# Nanobody mutations against a bacterial HTH cro/C1-type domain-containing protein

The target was a bacterial HTH cro/C1-type domain-containing protein.

Target sequence: MTREIPLDTPGEILAEEWLGPMGITQYALAKAIDVPARRINEIVQGKRAITADTAVRLGAFFGVDPQSWMNLQTHYDTEQAREKLGDRLIQIRRNGVANESIASLR

Starting nanobody (the binder), numbered sequentially along the chain: QVQLQESGGGLVQPGGSLRLSCAASGRTFRELYGSWFRQAPGKEREFVAVAIYDYGLTFYADSVQGRFTVSRDDAKNTVYLQMNSLKPEDTAVYYCAIRVVTGGGRAGRYWGQGTQVTVSS

Predicted complex (target, then binder):
């Protein structure tokens, strides 16, 4: 099912839930975690994923578990893939191991 | 036009528990991101926890991980912070903030007035 309201990107969540409330600019964050400012800008714009390297740096800076950042990114990526596949997932499910159709494929 | 009311603060001994509530009123929203911050005297406001509804995920500050739990009641437009195993270092004014998303844009962030939590012998 397509979402009525698109999911916020992980970068939007970073900006809105941490940077904004704490008064931290993208430039200040990039400097503080020792990454190019372009990396932070692209993440906030939704053009770049949060990688494990970035997640560890963010976790250290904000004092949160890096796994929380990775869970956020993974959930987003999974939902985007779900939307892209759309009705193809219905057919894949019909062929799945939980249905009699997979038994006939053996 | 969203108003927030925090409650549940107070004085408690080390090792005790409190449950903070943050009720939103004024409008009904389909999605609420609820967050908690705190500020001790003479210190900067610090992040405590945020529940990201669309993802079913909650972030916790390392200092409270395993002791605090965020939950919500969508029917009452209320976010909760269950605080267990409280320490003197948890003494602060606790603020809730709610960000809501509406279909065509963001409604922005709303802050409560704060509720005092004091952990002392």
């Amino acid at each position: 099912m397509t979402r009525e309201i698109p999911l916020d990107t992980p970068g939007e969540i970073l900006a809105e839930e941490w940077l904004g409330p704490m008064g931290i600019t993208q430039y200040a964050l990039a400097k503080a975690i020792d990454v190019p400012a372009r990396r932070i800008n692209e993440i906030v714009q939704g053009k770049r994923a949060i990688t494990a390297d970035t997640a560890v740096r963010l976790g250290a800076f904000f004092g949160v578990d890096p796994q929380s950042w990775m869970n956020l990114q993974t959930h987003y990526d999974t939902e985007q893939a779900r939307e892209k596949l759309g009705d193809r997932l219905i057919q894949i499910r019909r062929n799945g191991v939980a249905n009699e159709s997979i038994a006939s494929l053996r | 036009q969203v108003q927030l009311q925090e409650s549940g603060g107070g004085l408690v001994q080390p090792g005790g528990s409190l449950r903070l509530s943050c009720a939103a009123s004024g409008r009904t929203f389909r999605e609420l991101y609820g967050s908690w911050f705190r500020q001790a005297p003479g210190k900067e406001r610090e992040f405590v926890a945020v529940a990201i509804y669309d993802y079913g995920l909650t972030f916790y500050a390392d200092s409270v991980q395993g002791r605090f739990t965020v939950s919500r009641d969508d029917a009452k437009n209320t976010v909760y912070l269950q605080m267990n195993s409280l320490k003197p270092e948890d003494t602060a004014v606790y603020y809730c903030a709610i960000r809501v998303v509406t279909g065509g844009g963001r409604a922005g962030r709303y802050w409560g007035q704060g509720t005092q939590v004091t952990v002392s012998s």

All structures and effects on binding described here were predicted by computation, not measured in a laboratory.

## Trial 1: leucine in place of Phe59

The starting nanobody served as the template, the best design so far. Leucine was put in place of its Phe59, a CDR2 residue that rested against target Trp18, Ser68, Trp69 and Leu72. The mutant ranked far worse. No reliable pose was obtained, so its contacts could not be assessed. A shorter, branched side chain may have fitted this largely hydrophobic patch poorly.

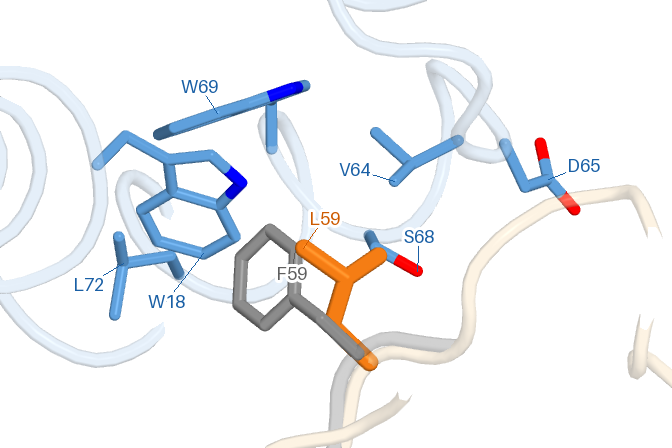
Leucine (orange) in place of Phe59 (gray), overlaid on the template's pose near target Trp18, Ser68, Trp69 and Leu72 (blue). Here and below, any dashes link polar atoms that lie close in one sampled model; the discussion ignores those that don't recur across predictions.

## Trial 2: threonine in place of Phe59

Threonine, small and polar, replaced the same ring on the patch around target Trp18 and Trp69. The result was a large predicted loss. The binder shifted, leaving Thr59 against target Trp18 and Met22, while framework Phe47 moved from target Trp18 and Val64 to Pro21 and Met22. The new arrangement apparently did not repay the packing given up.

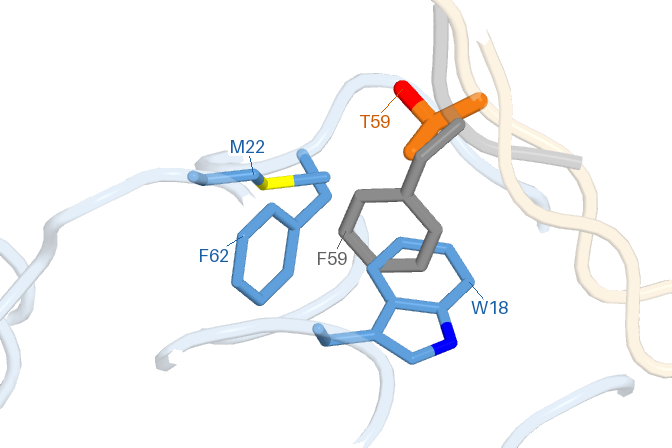
Threonine in place of Phe59, with the template overlaid on the mutant's pose near target Trp18, Met22 and Phe62.

## Trial 3: serine in place of Phe59

Serine was tested in place of binder Phe59, removing the ring that reached target Ser68, Trp69 and Leu72. Predicted affinity decreased sharply. In an altered pose, Ser59 touched only target Trp18, and binder Tyr33 lost its hydrogen bond to target Asp8. Binder Leu57 moved onto target Trp18 and Ser68, but seemingly could not stand in for the ring.

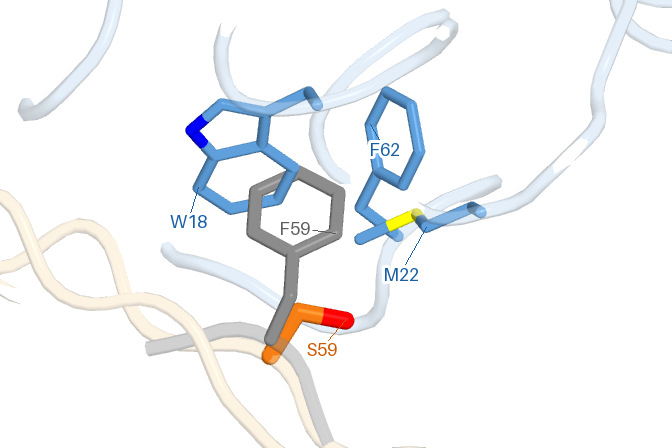
Serine in place of Phe59, with the template overlaid on the mutant's pose near target Trp18, Met22 and Phe62.

## Trial 4: asparagine in place of Phe59

Asparagine brought a polar amide to binder position 59, where phenylalanine had lain between target Trp18 and Leu72. This mutant ranked about level with the template, which was retained. The pose moved again: Asn59 touched target Trp18 and hydrogen-bonded to the backbone of Glu17, while binder Ile52 and Tyr53 picked up target Trp18 and Leu72, respectively. This alternative fit may have offset the missing ring.

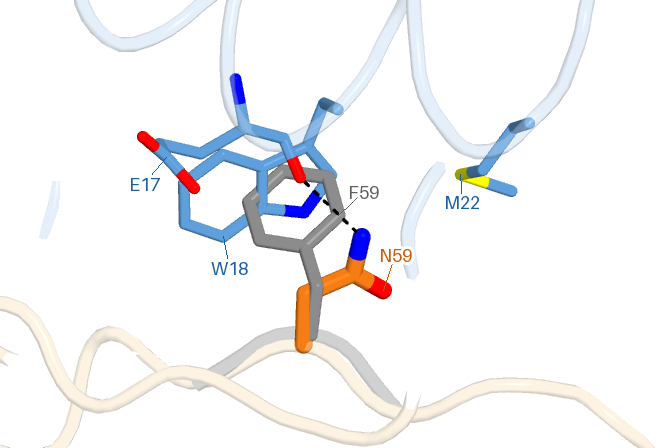
Asparagine in place of Phe59, with the template overlaid on the mutant's pose near target Glu17, Trp18 and Met22.

## Trial 5: tryptophan in place of Phe59

Tryptophan in place of binder Phe59 enlarged the aromatic group facing target Trp18, Ser68, Trp69 and Leu72. The mutant was a much poorer predicted binder. Trp59 kept those partners, and binder Ser35 even gained a hydrogen bond to target Glu17. The contacts therefore did not explain the result, although the larger ring may have been a strained fit.

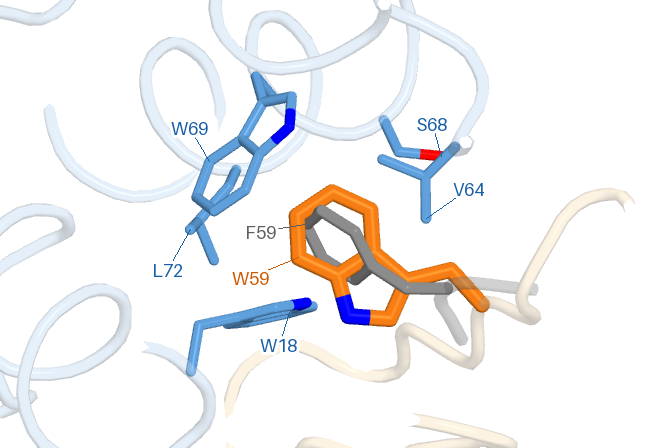
Tryptophan in place of Phe59, beside target Trp18, Ser68, Trp69 and Leu72.

## Trial 6: lysine in place of Arg99

Lysine was put in place of Arg99, a CDR3 residue that formed a salt bridge with target Asp8 and leaned on Glu16. Predicted affinity increased, and the mutant became the template. Lys99 formed salt bridges with both Asp8 and Glu16, and binder Ser35 gained a hydrogen bond to target Glu17. Since the charge was unchanged, the benefit probably came from geometry, with lysine's compact amino group sitting more easily between the carboxylates.

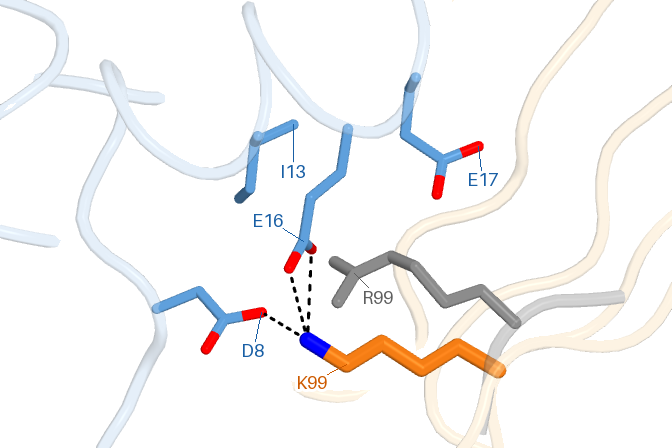
Lysine in place of Arg99, beside target Asp8, Ile13, Glu16 and Glu17.

## Trial 7: methionine in place of Phe59

On the Lys99 template, methionine replaced binder Phe59, which still contacted target Trp18, Ser68, Trp69 and Leu72. The mutation was predicted to be harmless but brought no gain, and was not kept. Met59 reached the same residues. Its flexible, unbranched side chain could plausibly follow this surface, suggesting that fit mattered more than aromaticity.

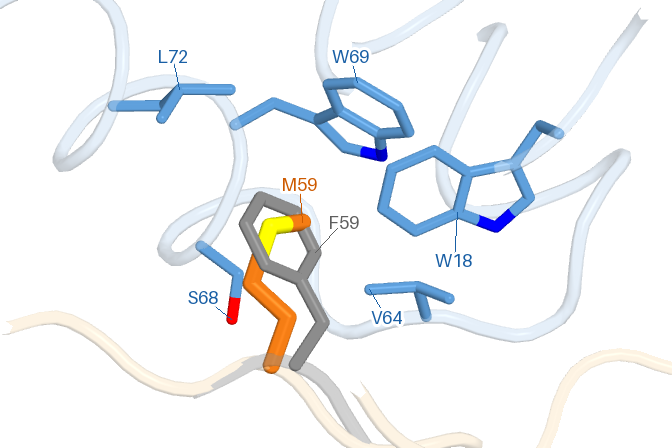
Methionine in place of Phe59, beside target Trp18, Ser68, Trp69 and Leu72.

## Trial 8: tryptophan in place of Ile52

Tryptophan was introduced in place of Ile52, a CDR2 residue lying against target Ile13. A large predicted loss followed. Trp52 reached target Trp18 and Leu72 as well as Ile13, but binder Val50 lost Trp18, and binder Tyr33 left Ile13 and switched its hydrogen bond from target Asp8 to Glu17. The bulky ring seemed to win its contacts by crowding its neighbors.

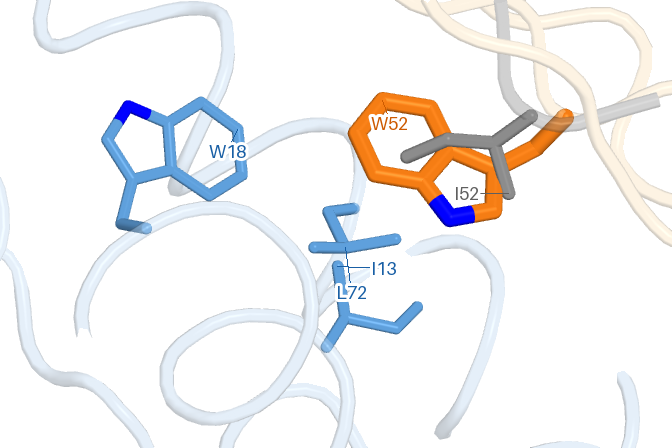
Tryptophan in place of Ile52, beside target Ile13, Trp18 and Leu72.

## Trial 9: histidine in place of Phe59

Histidine offered a smaller, polar ring in place of binder Phe59 on the surface formed by target Trp18, Ser68, Trp69 and Leu72. It ranked far worse than the template. The binder repositioned, with His59 against target Trp18 and Met22, and the hydrogen bonds from binder Tyr33 to target Asp8 and from Ser35 to Glu17 were lost. Like asparagine, histidine bonded to the backbone of target Glu17, so that bond alone was evidently not enough to replace phenylalanine's packing.

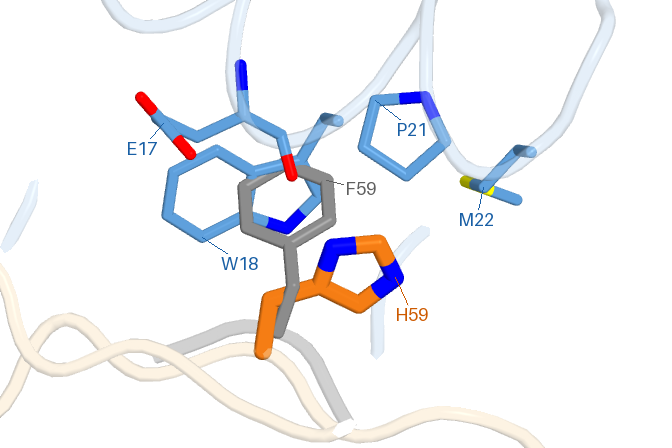
Histidine in place of Phe59, with the template overlaid on the mutant's pose near target Glu17, Trp18, Pro21 and Met22.

## Trial 10: glycine in place of Arg30

Glycine in place of Arg30 removed a CDR1 side chain that only grazed target Ile5. Predicted affinity was essentially unchanged, and the template stood. Gly30 made no lasting contact with the target, suggesting that the arginine had contributed little.

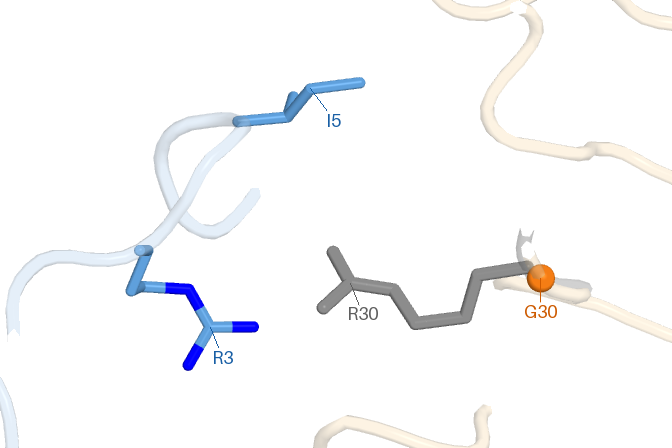
Glycine in place of Arg30, near target Arg3 and Ile5.

## Trial 11: threonine in place of Ile52

Threonine replaced binder Ile52, keeping a branched side chain next to target Ile13 while making it smaller and more polar. The mutation was predicted to be harmful. Thr52 touched target Ile13 and Leu72, but binder Tyr55 lost target Tyr76 and binder Asp62 lost Val64. A hydroxyl probably suited these hydrocarbon neighbors poorly; together with the tryptophan result, this pointed to a preference for a medium-sized nonpolar residue.

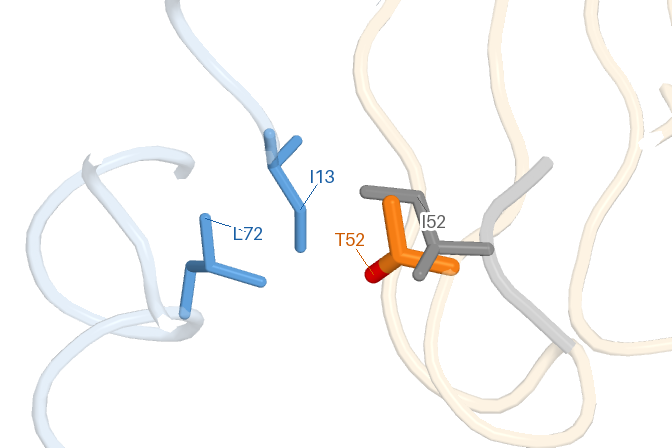
Threonine in place of Ile52, beside target Ile13 and Leu72.

## Trial 12: isoleucine in place of Gly105

Isoleucine was put in place of Gly105, a CDR3 residue in marginal contact with target Ile5. The ranking hardly moved, and the mutation was not adopted. Ile105 likewise only brushed Ile5, so the added hydrophobic surface apparently found little to cover.

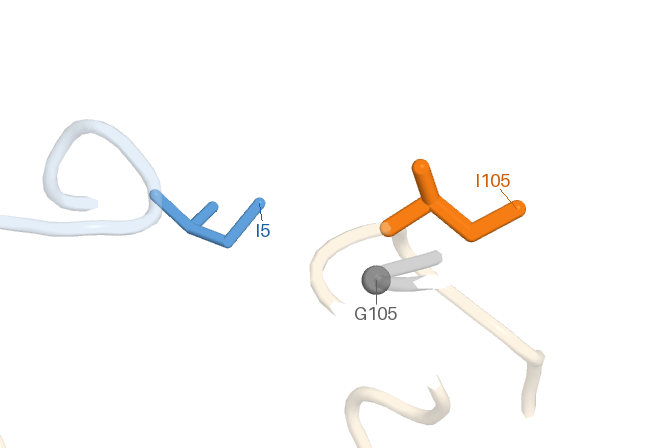
Isoleucine in place of Gly105, near target Ile5.

## Trial 13: lysine in place of Tyr33

Lysine replaced Tyr33 of CDR1, which hydrogen-bonded to target Asp8 and lay against Asp8, Ile13 and Glu17. There was neither a predicted gain nor a loss, and tyrosine was retained. Lys33 formed a salt bridge with Asp8 but gave up the ring's packing, and binder Ser35 lost its bond to target Glu17. The new charge pairing and the lost contacts may have roughly canceled.

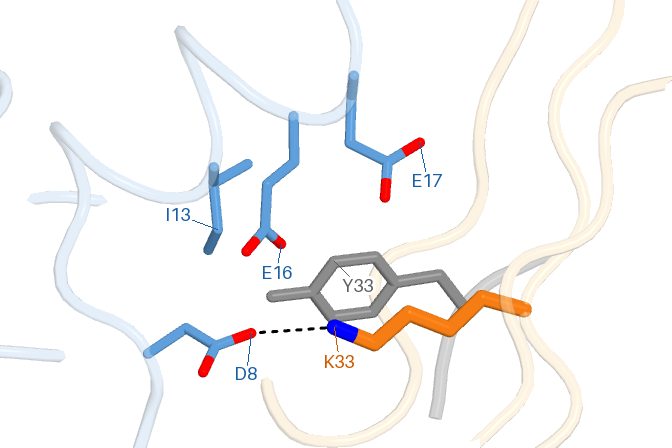
Lysine in place of Tyr33, beside target Asp8, Ile13, Glu16 and Glu17.

## Trial 14: tyrosine in place of Phe59

Tyrosine in place of binder Phe59 added a hydroxyl to the ring that met target Trp18, Ser68, Trp69 and Leu72. Predicted affinity decreased greatly. Tyr59 hydrogen-bonded to the backbone of Ser68 and stayed against Ser68 and Leu72, but no longer touched either tryptophan. Accommodating the hydroxyl probably drew the ring away from those hydrophobic partners.

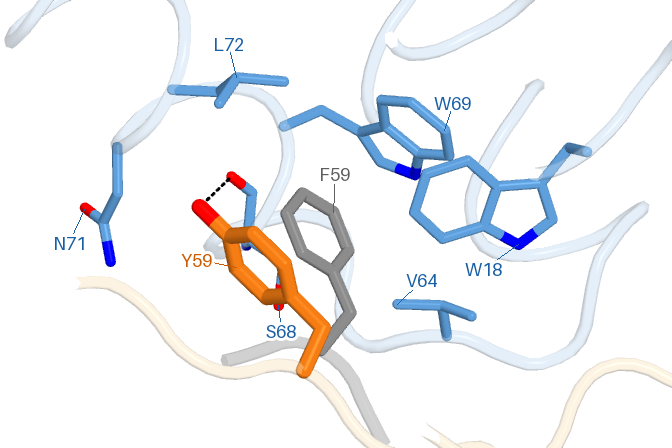
Tyrosine in place of Phe59, near target Trp18, Ser68, Trp69 and Leu72.

## Trial 15: valine in place of Tyr55

Valine was tested in place of Tyr55, a CDR2 residue that contacted target Leu7, Ile13, Leu72, His75 and Tyr76 and hydrogen-bonded to the backbone of Asp8. The mutant was a comparable predicted binder and did not displace the template. Val55 kept only His75, but binder Tyr53 settled against target Leu7, Arg30 against Ile5, and Glu31 formed a salt bridge with target Arg3. These neighbors may have compensated for the tyrosine's extensive contacts.

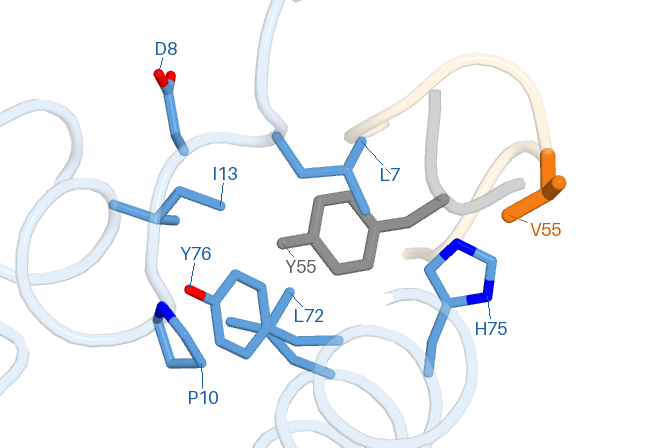
Valine in place of Tyr55, near target Leu7, Asp8, Ile13, Leu72, His75 and Tyr76.

## Trial 16: phenylalanine in place of Arg30

Phenylalanine replaced binder Arg30, which in the template just skimmed target Ile5. The mutation was predicted to be neutral and was not carried forward. Phe30 had no persistent partner on the target, consistent with a position outside the main interface.

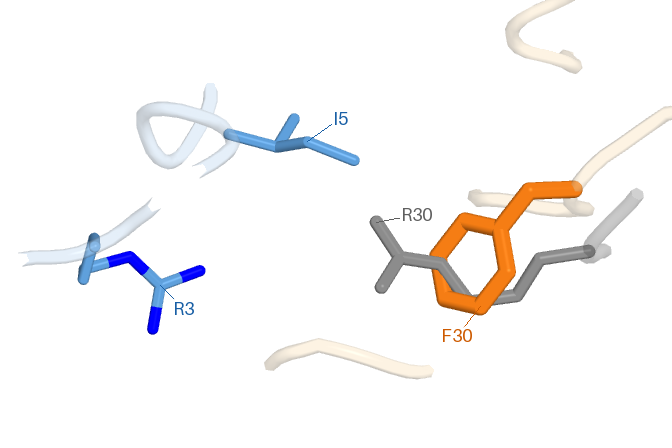
Phenylalanine in place of Arg30, near target Arg3 and Ile5.

## Trial 17: leucine in place of Arg30

Leucine in place of binder Arg30 put an aliphatic group where arginine had made slight contact with target Ile5. It ranked about the same as the template, which stayed in place. Leu30 touched Ile5 only lightly. As with glycine and phenylalanine, the side chain seemed too peripheral for its size or charge to matter.

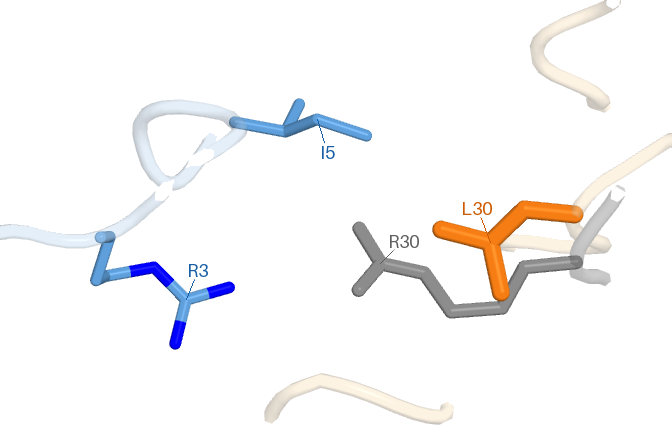
Leucine in place of Arg30, near target Arg3 and Ile5.

## Trial 18: arginine in place of Tyr33

Arginine was put in place of binder Tyr33, the ring that bonded to target Asp8 and rested on Ile13 and Glu17. This mutation was predicted to be helpful and joined Lys99 in the template. Arg33 formed salt bridges with target Asp8, Glu16 and Glu17 while preserving the packing on Ile13 and Glu17. Framework Phe37 and Arg45 also gained contact with target Glu17 and Pro21, respectively, although binder Val50 lost Trp18. Arginine's long reach and broad, flat guanidinium group probably let it span an acidic cluster in which lysine had engaged only Asp8.

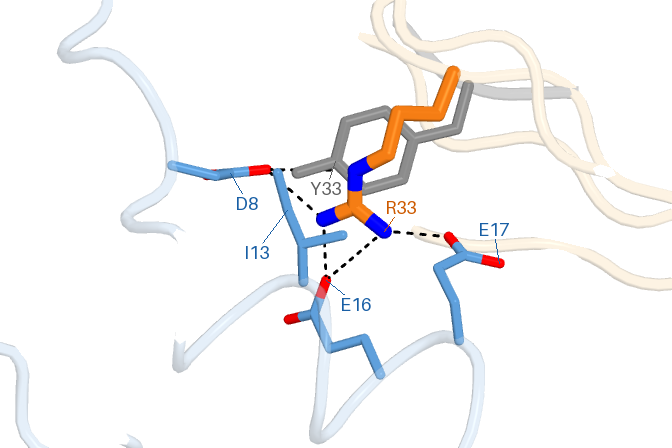
Arginine in place of Tyr33, beside target Asp8, Ile13, Glu16 and Glu17.

## Trial 19: valine in place of Arg109

On the template carrying Arg33 and Lys99, valine replaced Arg109 of CDR3, which formed a salt bridge with target Glu17 and a hydrogen bond to the backbone of Glu16. Predicted affinity stayed about the same, and the arginine was kept. Val109 made no consistent contact with the target. The lost interactions may have been dispensable because binder Arg33 and Lys99 already engaged these glutamates.

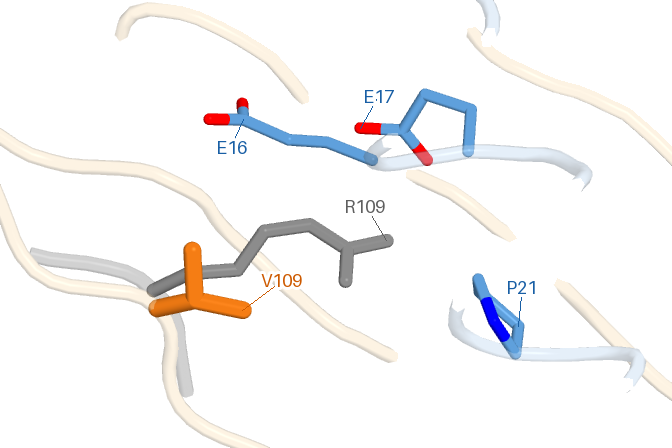
Valine in place of Arg109, near target Glu16, Glu17 and Pro21.

## The best design and what the predictions favored

The best design carried lysine in place of Arg99 and arginine in place of Tyr33. It ranked far better than the starting nanobody, and its interface was predicted with confidence.

Final sequence: QVQLQESGGGLVQPGGSLRLSCAASGRTFRELRGSWFRQAPGKEREFVAVAIYDYGLTFYADSVQGRFTVSRDDAKNTVYLQMNSLKPEDTAVYYCAIKVVTGGGRAGRYWGQGTQVTVSS

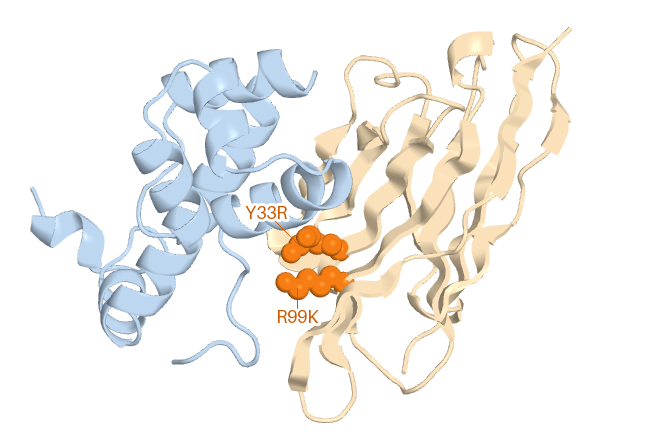
The final complex, with the target in pale blue, the binder in pale orange and the mutated side chains Arg33 and Lys99 as orange spheres.

The predictions favored well-placed positive charge against target Asp8, Glu16 and Glu17. The particular side chain mattered: arginine served best at binder position 33, whereas lysine outdid arginine at 99.

They also favored closely fitted nonpolar residues on the adjoining hydrophobic surface. Binder position 59, facing target Trp18, Trp69 and Leu72, suited phenylalanine or methionine. Leucine, tryptophan, tyrosine, histidine, serine and threonine were all strongly disfavored there, and asparagine broke even only in a different pose. At binder position 52, against target Ile13, isoleucine was preferred to both a bulkier and a more polar residue.

Binder Tyr55 and Arg109 each tolerated valine despite their contacts, and positions 30 and 105 offered no predicted gain. Framework contacts, such as Phe47 on target Trp18 and Val64 and Trp111 on Pro21, were never tested by mutation. Overall, the predictions favored improving charge pairing with the acidic cluster while avoiding extra bulk or polar groups at positions 52 and 59.